# Editing a minibinder against an acyl-CoA thioesterase

The target is an acyl-CoA thioesterase from Actinomycetota.

Target sequence: MSYPRIEPGRGPFAVTERVRFGDLDAMQHMNNVEFLRYFETARIAYLESLFPEHTPTSRSDFGFIFAECQISYRSPAFYGEEIRTEIVPEKIGNASLRLGFEMRAVGDGRLVAEGHGTLVGYDYSRGASTPLPDALRELLARDVSM

Starting binder sequence: GIVLDASKVKSVRLFFDANGNLISAEVEYDGEIITLKASDAEAFSEDVYAISAALYEDDDGNLVFEITFYDDNGDATTVILKSPRRR

Computed backbone of the complex, before any changes:
């Protein structure tokens, strides 16, 4: 099975990764902060999924700055476990996007970590924040939990 | 740097500048919030954001809590927090 694995089907967008030996701490638990890397993988995959053509888009001055994130550790993860990271938009501002996440062990559904990240729309040609494009805003809004 | 027992870290919150450099962190540790500023933040690349964090045992038996930043050349800068190993 190749990792990370983007999960097809119903429910929130999700990416699954397997805990590797290099991810462990001295207590044989997954290092708590390695989950930040798992979140990075999942949020990049999520934003790319909103461009369904799956080819490189035309060059654009628009991008995202990752301005802030928070992760809360709920339980340890262990070598060989699959961790499923779900991504859900929590708040869509004028120029900002807050993505929530939950990380669960696939084998027993155990909540391992949760948190959020805040991204800011950015115009690289001007070096300044910029409003989210309307098309992107509409796609994100379809994923907001109701 | 500051040496922390990683098992007592309940949450972390990270703040980045527009170039992706980590500029501060808040660590919820043993019931308190500890604020960390990356003392070498100006050494980070302005164009590339990447972060990893690790907890491992060094050769002296300390638990090491690292946050590593990568620039656009792939060069890494690491902020290190250490905790003496508990048996």
């Amino acid at each position: 099975m190749s990792y990370p694995r983007i999960e097809p089907g119903r429910g929130p967008f999700a990416v699954t990764e397997r805990v590797r030996f290099g991810d462990l701490d001295a207590m044989q638990h997954m290092n708590n902060v390695e989950f930040l890397r798992y979140f990075e993988t999942a949020r990049i995959a999520y934003l790319e999924s909103l461009f369904p053509e799956h080819t490189p888009t035309s060059r654009s001055d628009f991008g995202f700055i990752f301005a802030e994130c928070q992760i809360s550790y709920r339980s340890p993860a262990f070598y060989g476990e699959e961790i499923r990271t779900e991504i859900v938009p929590e708040k869509i501002g004028n120029a900002s996007l807050r993505l929530g996440f939950e990380m669960r062990a696939v084998g027993d559904g155990r909540l391992v970590a949760e948190g959020h990240g805040t991204l800011v729309g950015y115009d690289y040609s001007r070096g300044a924040s910029t409003p989210l494009p309307d098309a992107l805003r509409e796609l994100l809004a379809r994923d907001v939990s109701m | 740097g500051i040496v922390l027992d990683a098992s007592k870290v309940k949450s972390v919150r990270l703040f980045f500048d527009a170039n992706g450099n980590l500029i501060s962190a808040e660590v919820e540790y043993d019931g308190e919030i500890i604020t960390l500023k990356a003392s070498d933040a100006e050494a980070f690349s302005e164009d590339v954001y990447a972060i990893s964090a690790a907890l491992y045992e060094d050769d002296d038996g300390n638990l090491v809590f690292e946050i590593t930043f990568y620039d656009d050349n792939g060069d890494a800068t690491t902020v290190i927090l250490k905790s003496p190993r508990r048996r």

All structures and binding outcomes here are computational predictions, and none has been measured.

## Strand 4 and a nearby loop

What does E46->S + I51->S do to the starting binder?

Prediction: Binding improves, and both edits are kept. The starting design has no reliable docking position, while this variant settles with loop residue S46 grazing target E40 and strand 4's S51 grazing target E34. Removing a negative charge and a greasy side chain may suit these acidic neighbors.

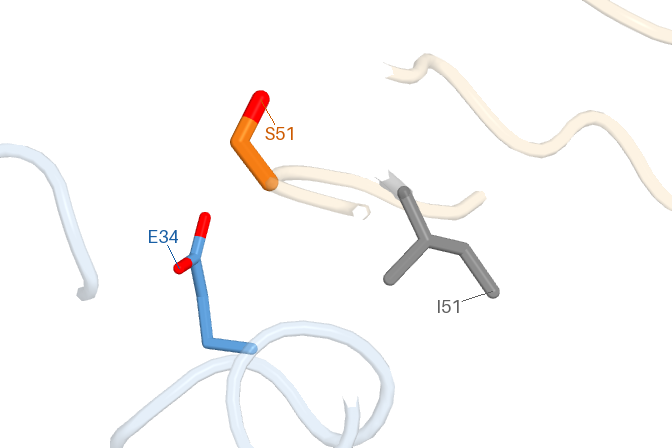
I51->S near target E34, with the old binder overlaid on the new pose; close-ups show old side chains gray, new ones orange and target residues blue. Each close-up shows one of several predicted models, with close polar atoms joined by dashes; only those that persist from model to model count as bonds in the text.

## Strand 1 and its surroundings

How does L14->V + Y49->H compare?

Prediction: The pair is harmless but no help, so it is dropped. On strand 1, valine keeps leucine's backbone hydrogen bond and packing with target C69 but no longer reaches target L36. Position 49, on strand 4, stays at the fringe.

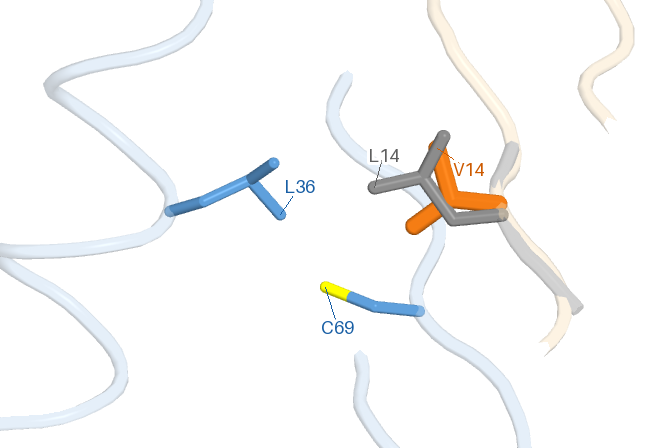
L14->V beside target L36 and C69.

What about R13->A + L14->I + S46->D?

Prediction: The variant comes out behind, with no dependable pose. Binder R13 had formed a salt bridge with target E68, which alanine cannot do, and aspartate returns a negative charge near target E40. Either could contribute, as could reshaping position 14.

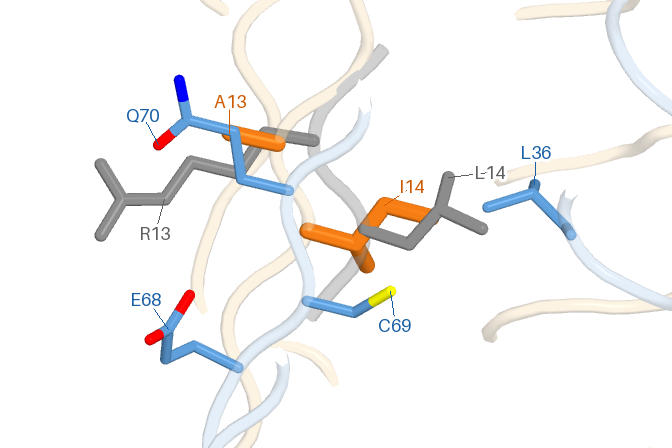
R13->A and L14->I with target L36, E68, C69 and Q70.

What happens with V9->Y + K10->I, where strand 1 begins?

Prediction: Binding is impaired and the docking becomes uncertain. Binder V9 had rested against target Y73, while K10 bonded to that residue's backbone. Tyrosine may be too bulky here, though it is not tried alone.

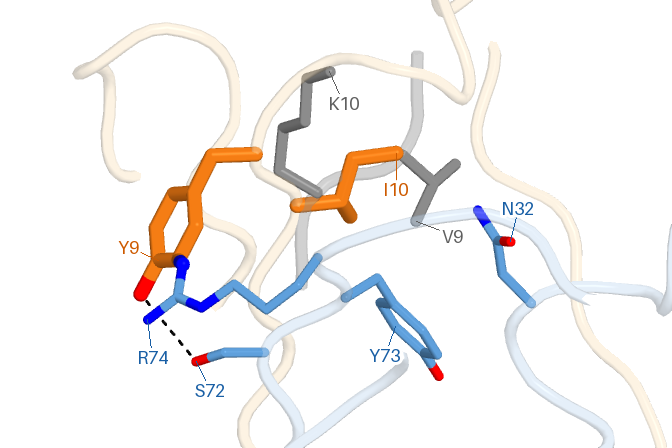
V9->Y and K10->I among target N32, S72, Y73 and R74.

How does V12->S + A18->S fare?

Prediction: Affinity decreases, and no convincing complex forms. Binder V12 had paired with the backbone of target I71 and packed against Y73, whose ring a small polar serine probably covers poorly. Loop residue A18 had only brushed target I65.

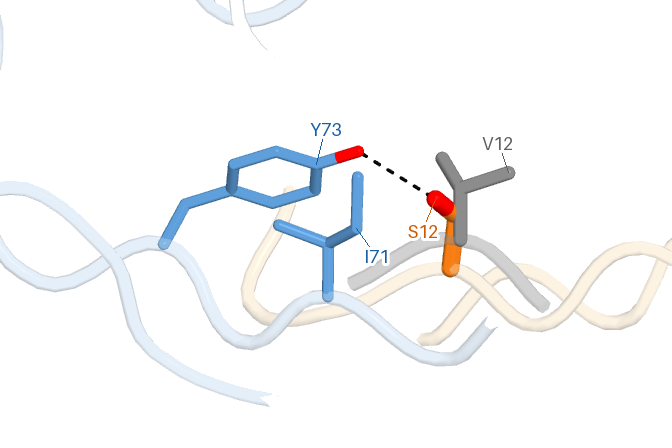
V12->S near target I71 and Y73.

What follows from F16->V + S52->L?

Prediction: The pair is harmful, leaving the binder without a clear placement. Its F16 had lain against target F66 and A67, and its S52, on strand 4, close to target N31, V33 and E34. Valine offers less surface, while leucine may crowd a mostly polar spot.

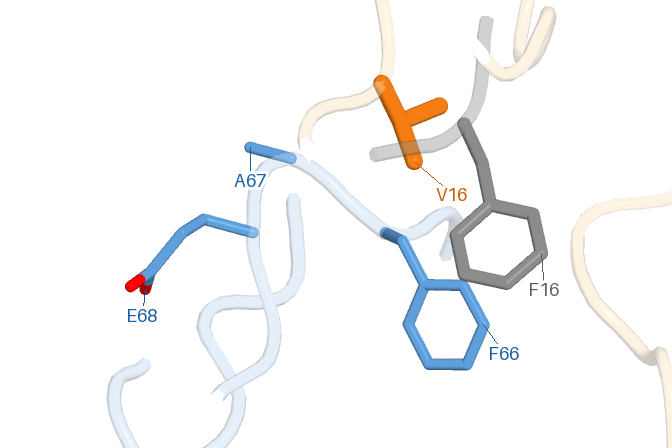
F16->V with target F66, A67 and E68.

What does V12->L do by itself?

Prediction: Affinity increases, and L12 joins the best design so far. Leucine retains the backbone bond to target I71 and the packing against Y73, while binder A50 gains contact with target V33. The longer hydrophobic side chain plausibly fills this space better.

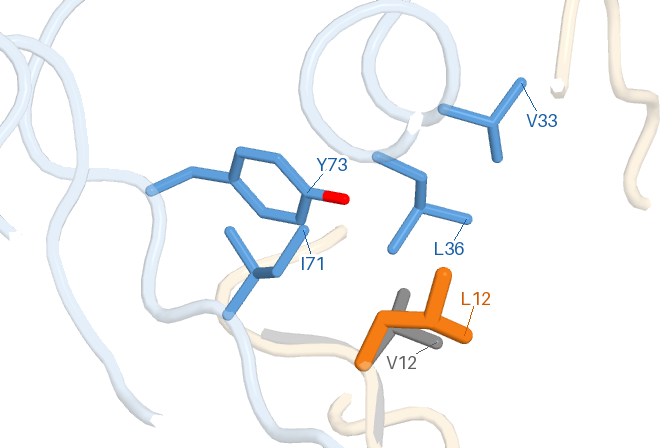
V12->L among target V33, L36, I71 and Y73.

And F16->Q + S51->N?

Prediction: Binding is essentially unchanged, and neither edit is adopted. Glutamine keeps the backbone bond to target A67 and replaces packing on target F66 with a hydrogen bond to its backbone, perhaps compensating for the missing ring. Binder N51 has no lasting contact in the shifted pose.

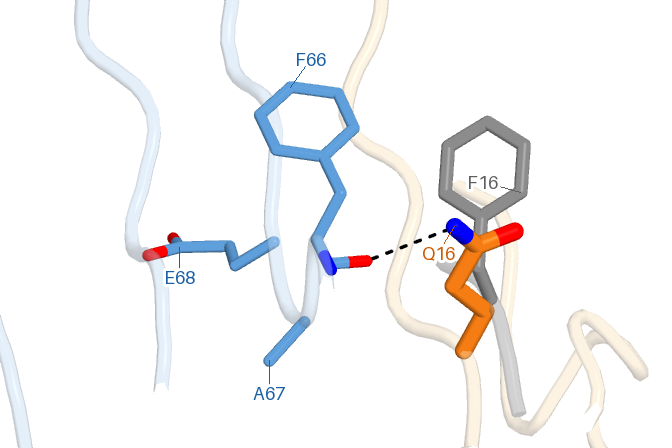
F16->Q with target F66, A67 and E68.

Where does L14->I + A50->P lead?

Prediction: This variant falls behind. Isoleucine preserves leucine's contacts with target L36 and C69, but proline loses alanine's packing on target V33 and L36, and the binder moves. Proline, which fits strands poorly, is the likelier culprit.

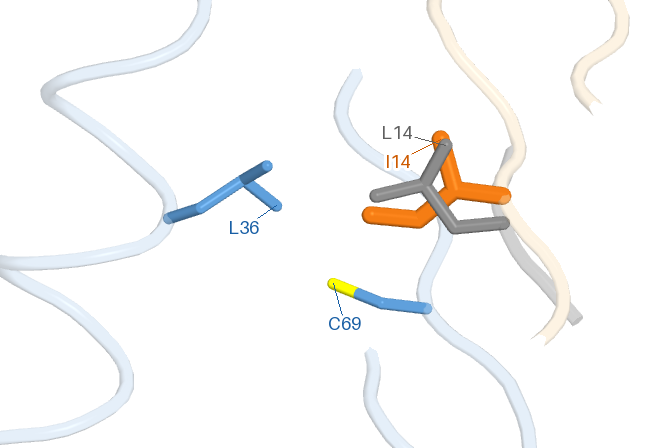
L14->I beside target L36 and C69.

## The loops and the ends of strand 1

What comes of V3->P + D72->E, both in loops?

Prediction: The pair is helpful and carries forward. Neither position steadily touches the target, before or after. Elsewhere, binder V9 gains contact with target N32, F16 with target E68, and N19 with target Y122, while A50 leaves target V33. Local contacts do not explain the improvement.

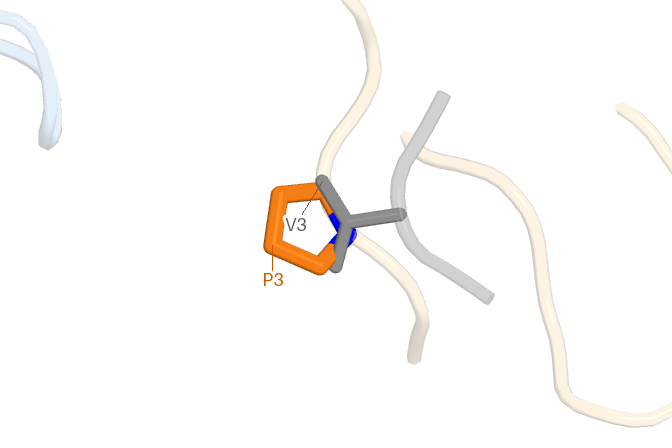
V3->P, with no target residue close enough to draw.

How does the binder take F15->T + A18->F?

Prediction: Affinity drops. The new loop phenylalanine packs against target Y122, but threonine only skims target E68, where F15 had packed. The pose shifts, and binder R13 and F16 also lose packing on E68, which may outweigh the added contact.

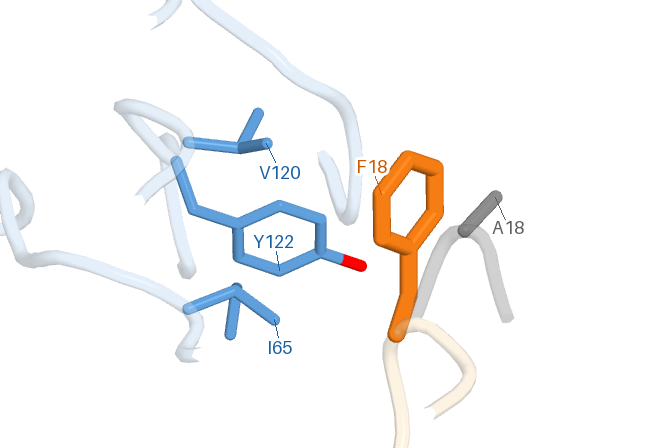
A18->F near target I65, V120 and Y122.

What is the effect of L12->V + Y49->E?

Prediction: Binding suffers. Valine still meets target I71 and Y73 but gives up the contact with target L36 that leucine now makes, consistent with the earlier preference for leucine. Binder E49 only grazes target E40, as tyrosine did, bringing like charges together.

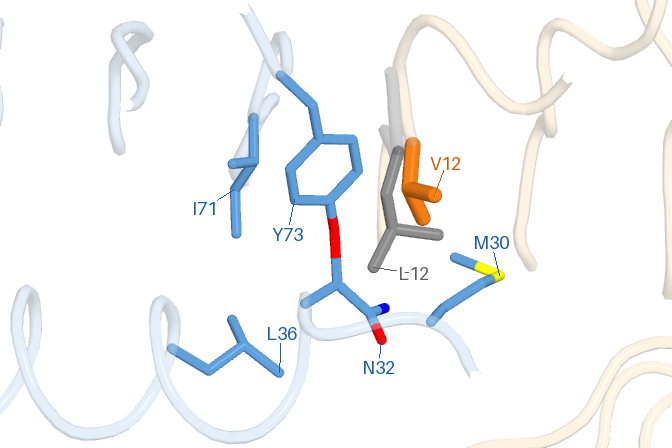
L12->V among target M30, N32, L36, I71 and Y73.

What about L14->A + A18->E + A53->V?

Prediction: Affinity decreases sharply. Alanine keeps the backbone bond to target C69 but loses leucine's packing on C69 and L36, probably leaving a hollow. New contacts from binder E18 to target I65 and Y122, and from V53's backbone to target N31, do not rescue the variant.

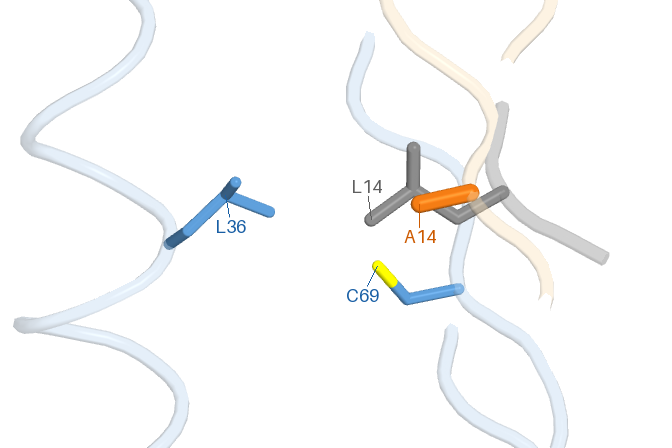
L14->A beside target L36 and C69.

## Around the target's R20 and N31

How does Y49->E + A50->R play out on strand 4?

Prediction: The variant comes out ahead, and both edits stay. Both positions had merely brushed target E40. In a shifted pose, binder E49 makes a salt bridge and a backbone hydrogen bond with target R20, and R50 packs on target G22. Binder S51 adds backbone bonds with target N31 and E34. Since E49 found no such partner earlier, its value seems to depend on the accompanying edit.

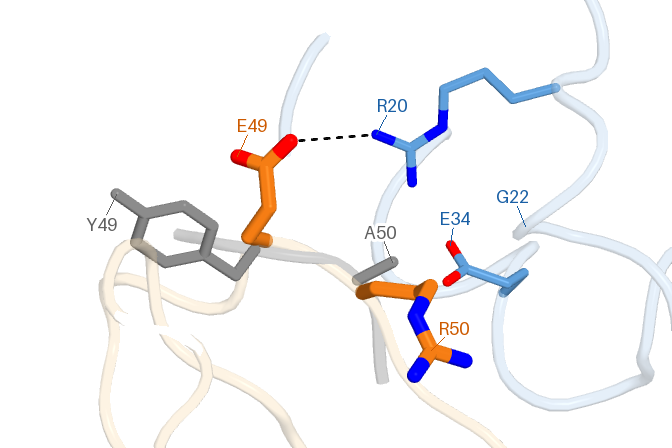
Y49->E and A50->R with target R20, G22 and E34, the old binder overlaid on the new pose.

What does F44->Y + A53->S + L63->V bring?

Prediction: Binding improves, and all three are retained. Loop residue 44 had no steady contact, but as tyrosine it packs on target L36 and E40 and hydrogen-bonds to E40. Binder S53 keeps alanine's contact with target V33 and adds a hydrogen bond to N31. Position 63, on strand 5, remains uninvolved. The two added hydroxyls plausibly help, though neither is isolated.

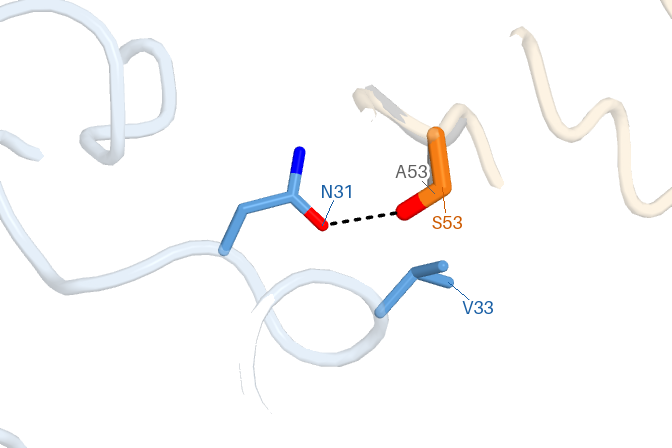
A53->S beside target N31 and V33.

## Along the target's strand, from F66 to S72

How does F16->Y + F69->V do?

Prediction: The pair is harmful. Tyrosine keeps phenylalanine's contacts and adds target E68, while binder position 69, on strand 5, loses its light touch on target V33 and L36. The pose shifts, costing strand 4 its backbone bonds with target R20 and E34, which may explain the decline.

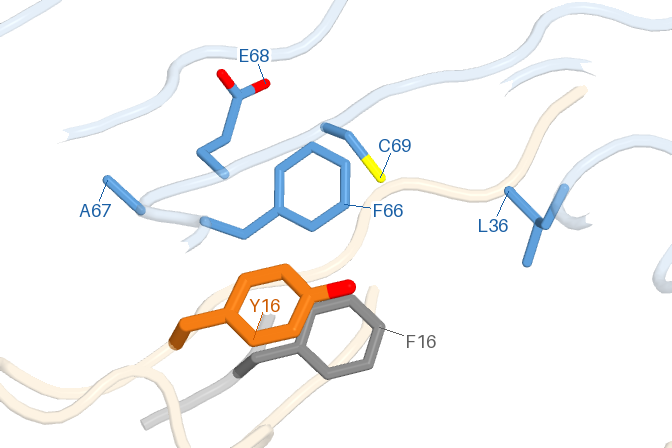
F16->Y among target L36, F66, A67, E68 and C69.

What happens with S11->A + F16->I + R50->Q?

Prediction: The variant lands far behind. Binder I16 still meets target F66 and A67, but A11 only grazes target S72, where serine had packed. Binder Q50 trades target G22 for R37, and E49 loses its backbone bond with target R20. Disturbing both strands at once may be the problem.

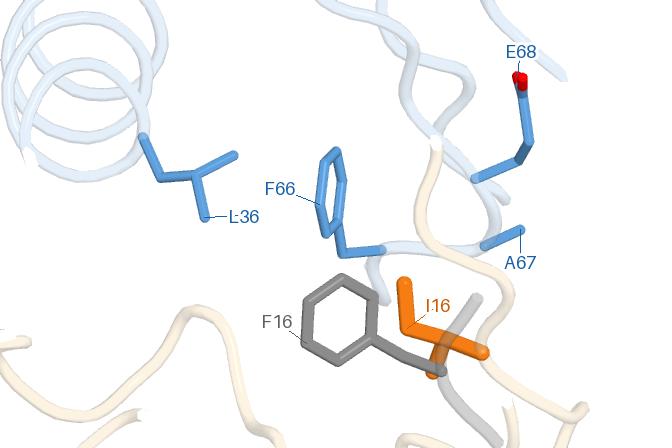
F16->I among target L36, F66, A67 and E68.

What does R13->P do alone?

Prediction: Binding is severely impaired, and no trustworthy pose remains. Arginine's salt bridge to target E68 and packing on E68 and Q70 disappear. Proline also lacks a backbone NH and probably distorts the strand that pairs with the target.

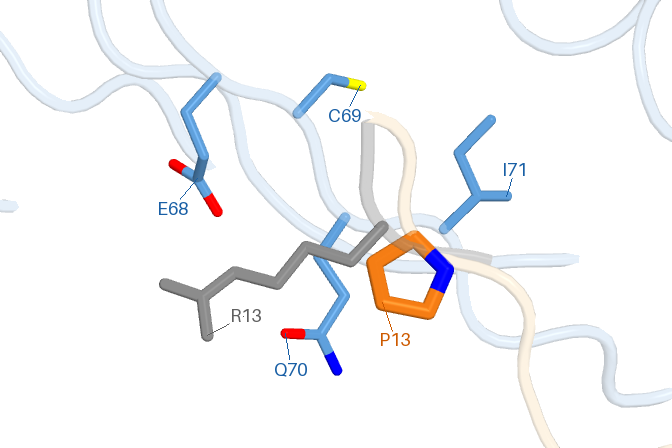
R13->P overlaid on the earlier pose, with target E68, C69, Q70 and I71.

And R13->S + E49->Y?

Prediction: Affinity decreases. Binder S13 still touches target Q70 but cannot bridge to E68, while Y49 leaves target R20 for T57 as the pose shifts. Losing both salt bridges is a plausible cause.

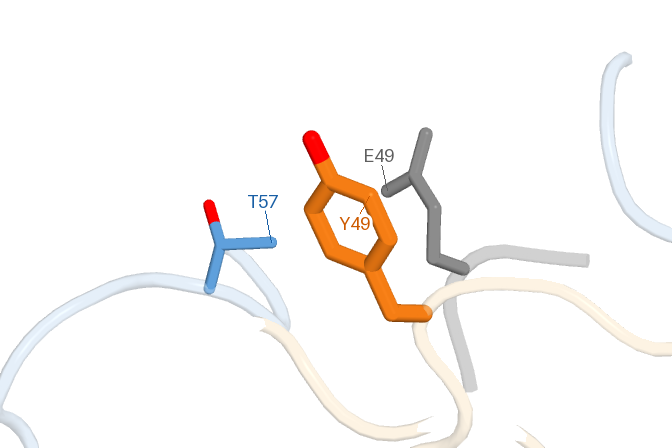
E49->Y near target T57, the old binder overlaid on the new pose.

## What this target wants

The best design overall carries V3->P + L12 in place of valine, along with F44->Y + E46->S + Y49->E + A50->R + I51->S + A53->S + L63->V + D72->E. It is predicted to bind far better than the start, with a confidently modelled interface.

Its sequence: GIPLDASKVKSLRLFFDANGNLISAEVEYDGEIITLKASDAEAYSSDVERSSSALYEDDDGNVVFEITFYDENGDATTVILKSPRRR

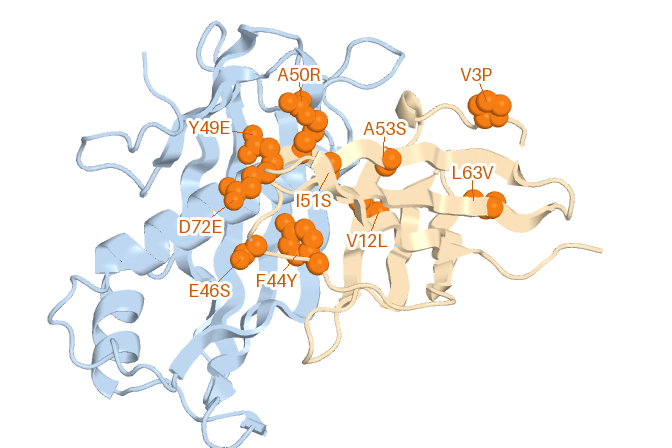
The whole final complex, target pale blue and binder pale orange, with side chains that differ from the start as orange spheres.

The predictions favor a binder that extends the target's sheet, pairing the backbones of K10, L12, L14 and F16 with target Y73, I71, C69 and A67. Leucine suits position 12, against target Y73, and a sizeable hydrophobic side chain suits 14, against target L36, though valine is tolerated in one variant. Arginine at 13 complements target E68. Phenylalanine works at 16, and glutamine may substitute.

Beside that strand, the predictions favor polar partners: binder E49, accompanied by R50, for target R20, Y44 for target E40, and small serines at 51 and 53 by target E34 and N31. Binder F65 and I67 add hydrophobic cover for target V33.

The predictions argue most clearly against proline at 13. On evidence from combined edits, they also discourage proline at 50, very small side chains at 12 or 14, and giving up the salt bridges.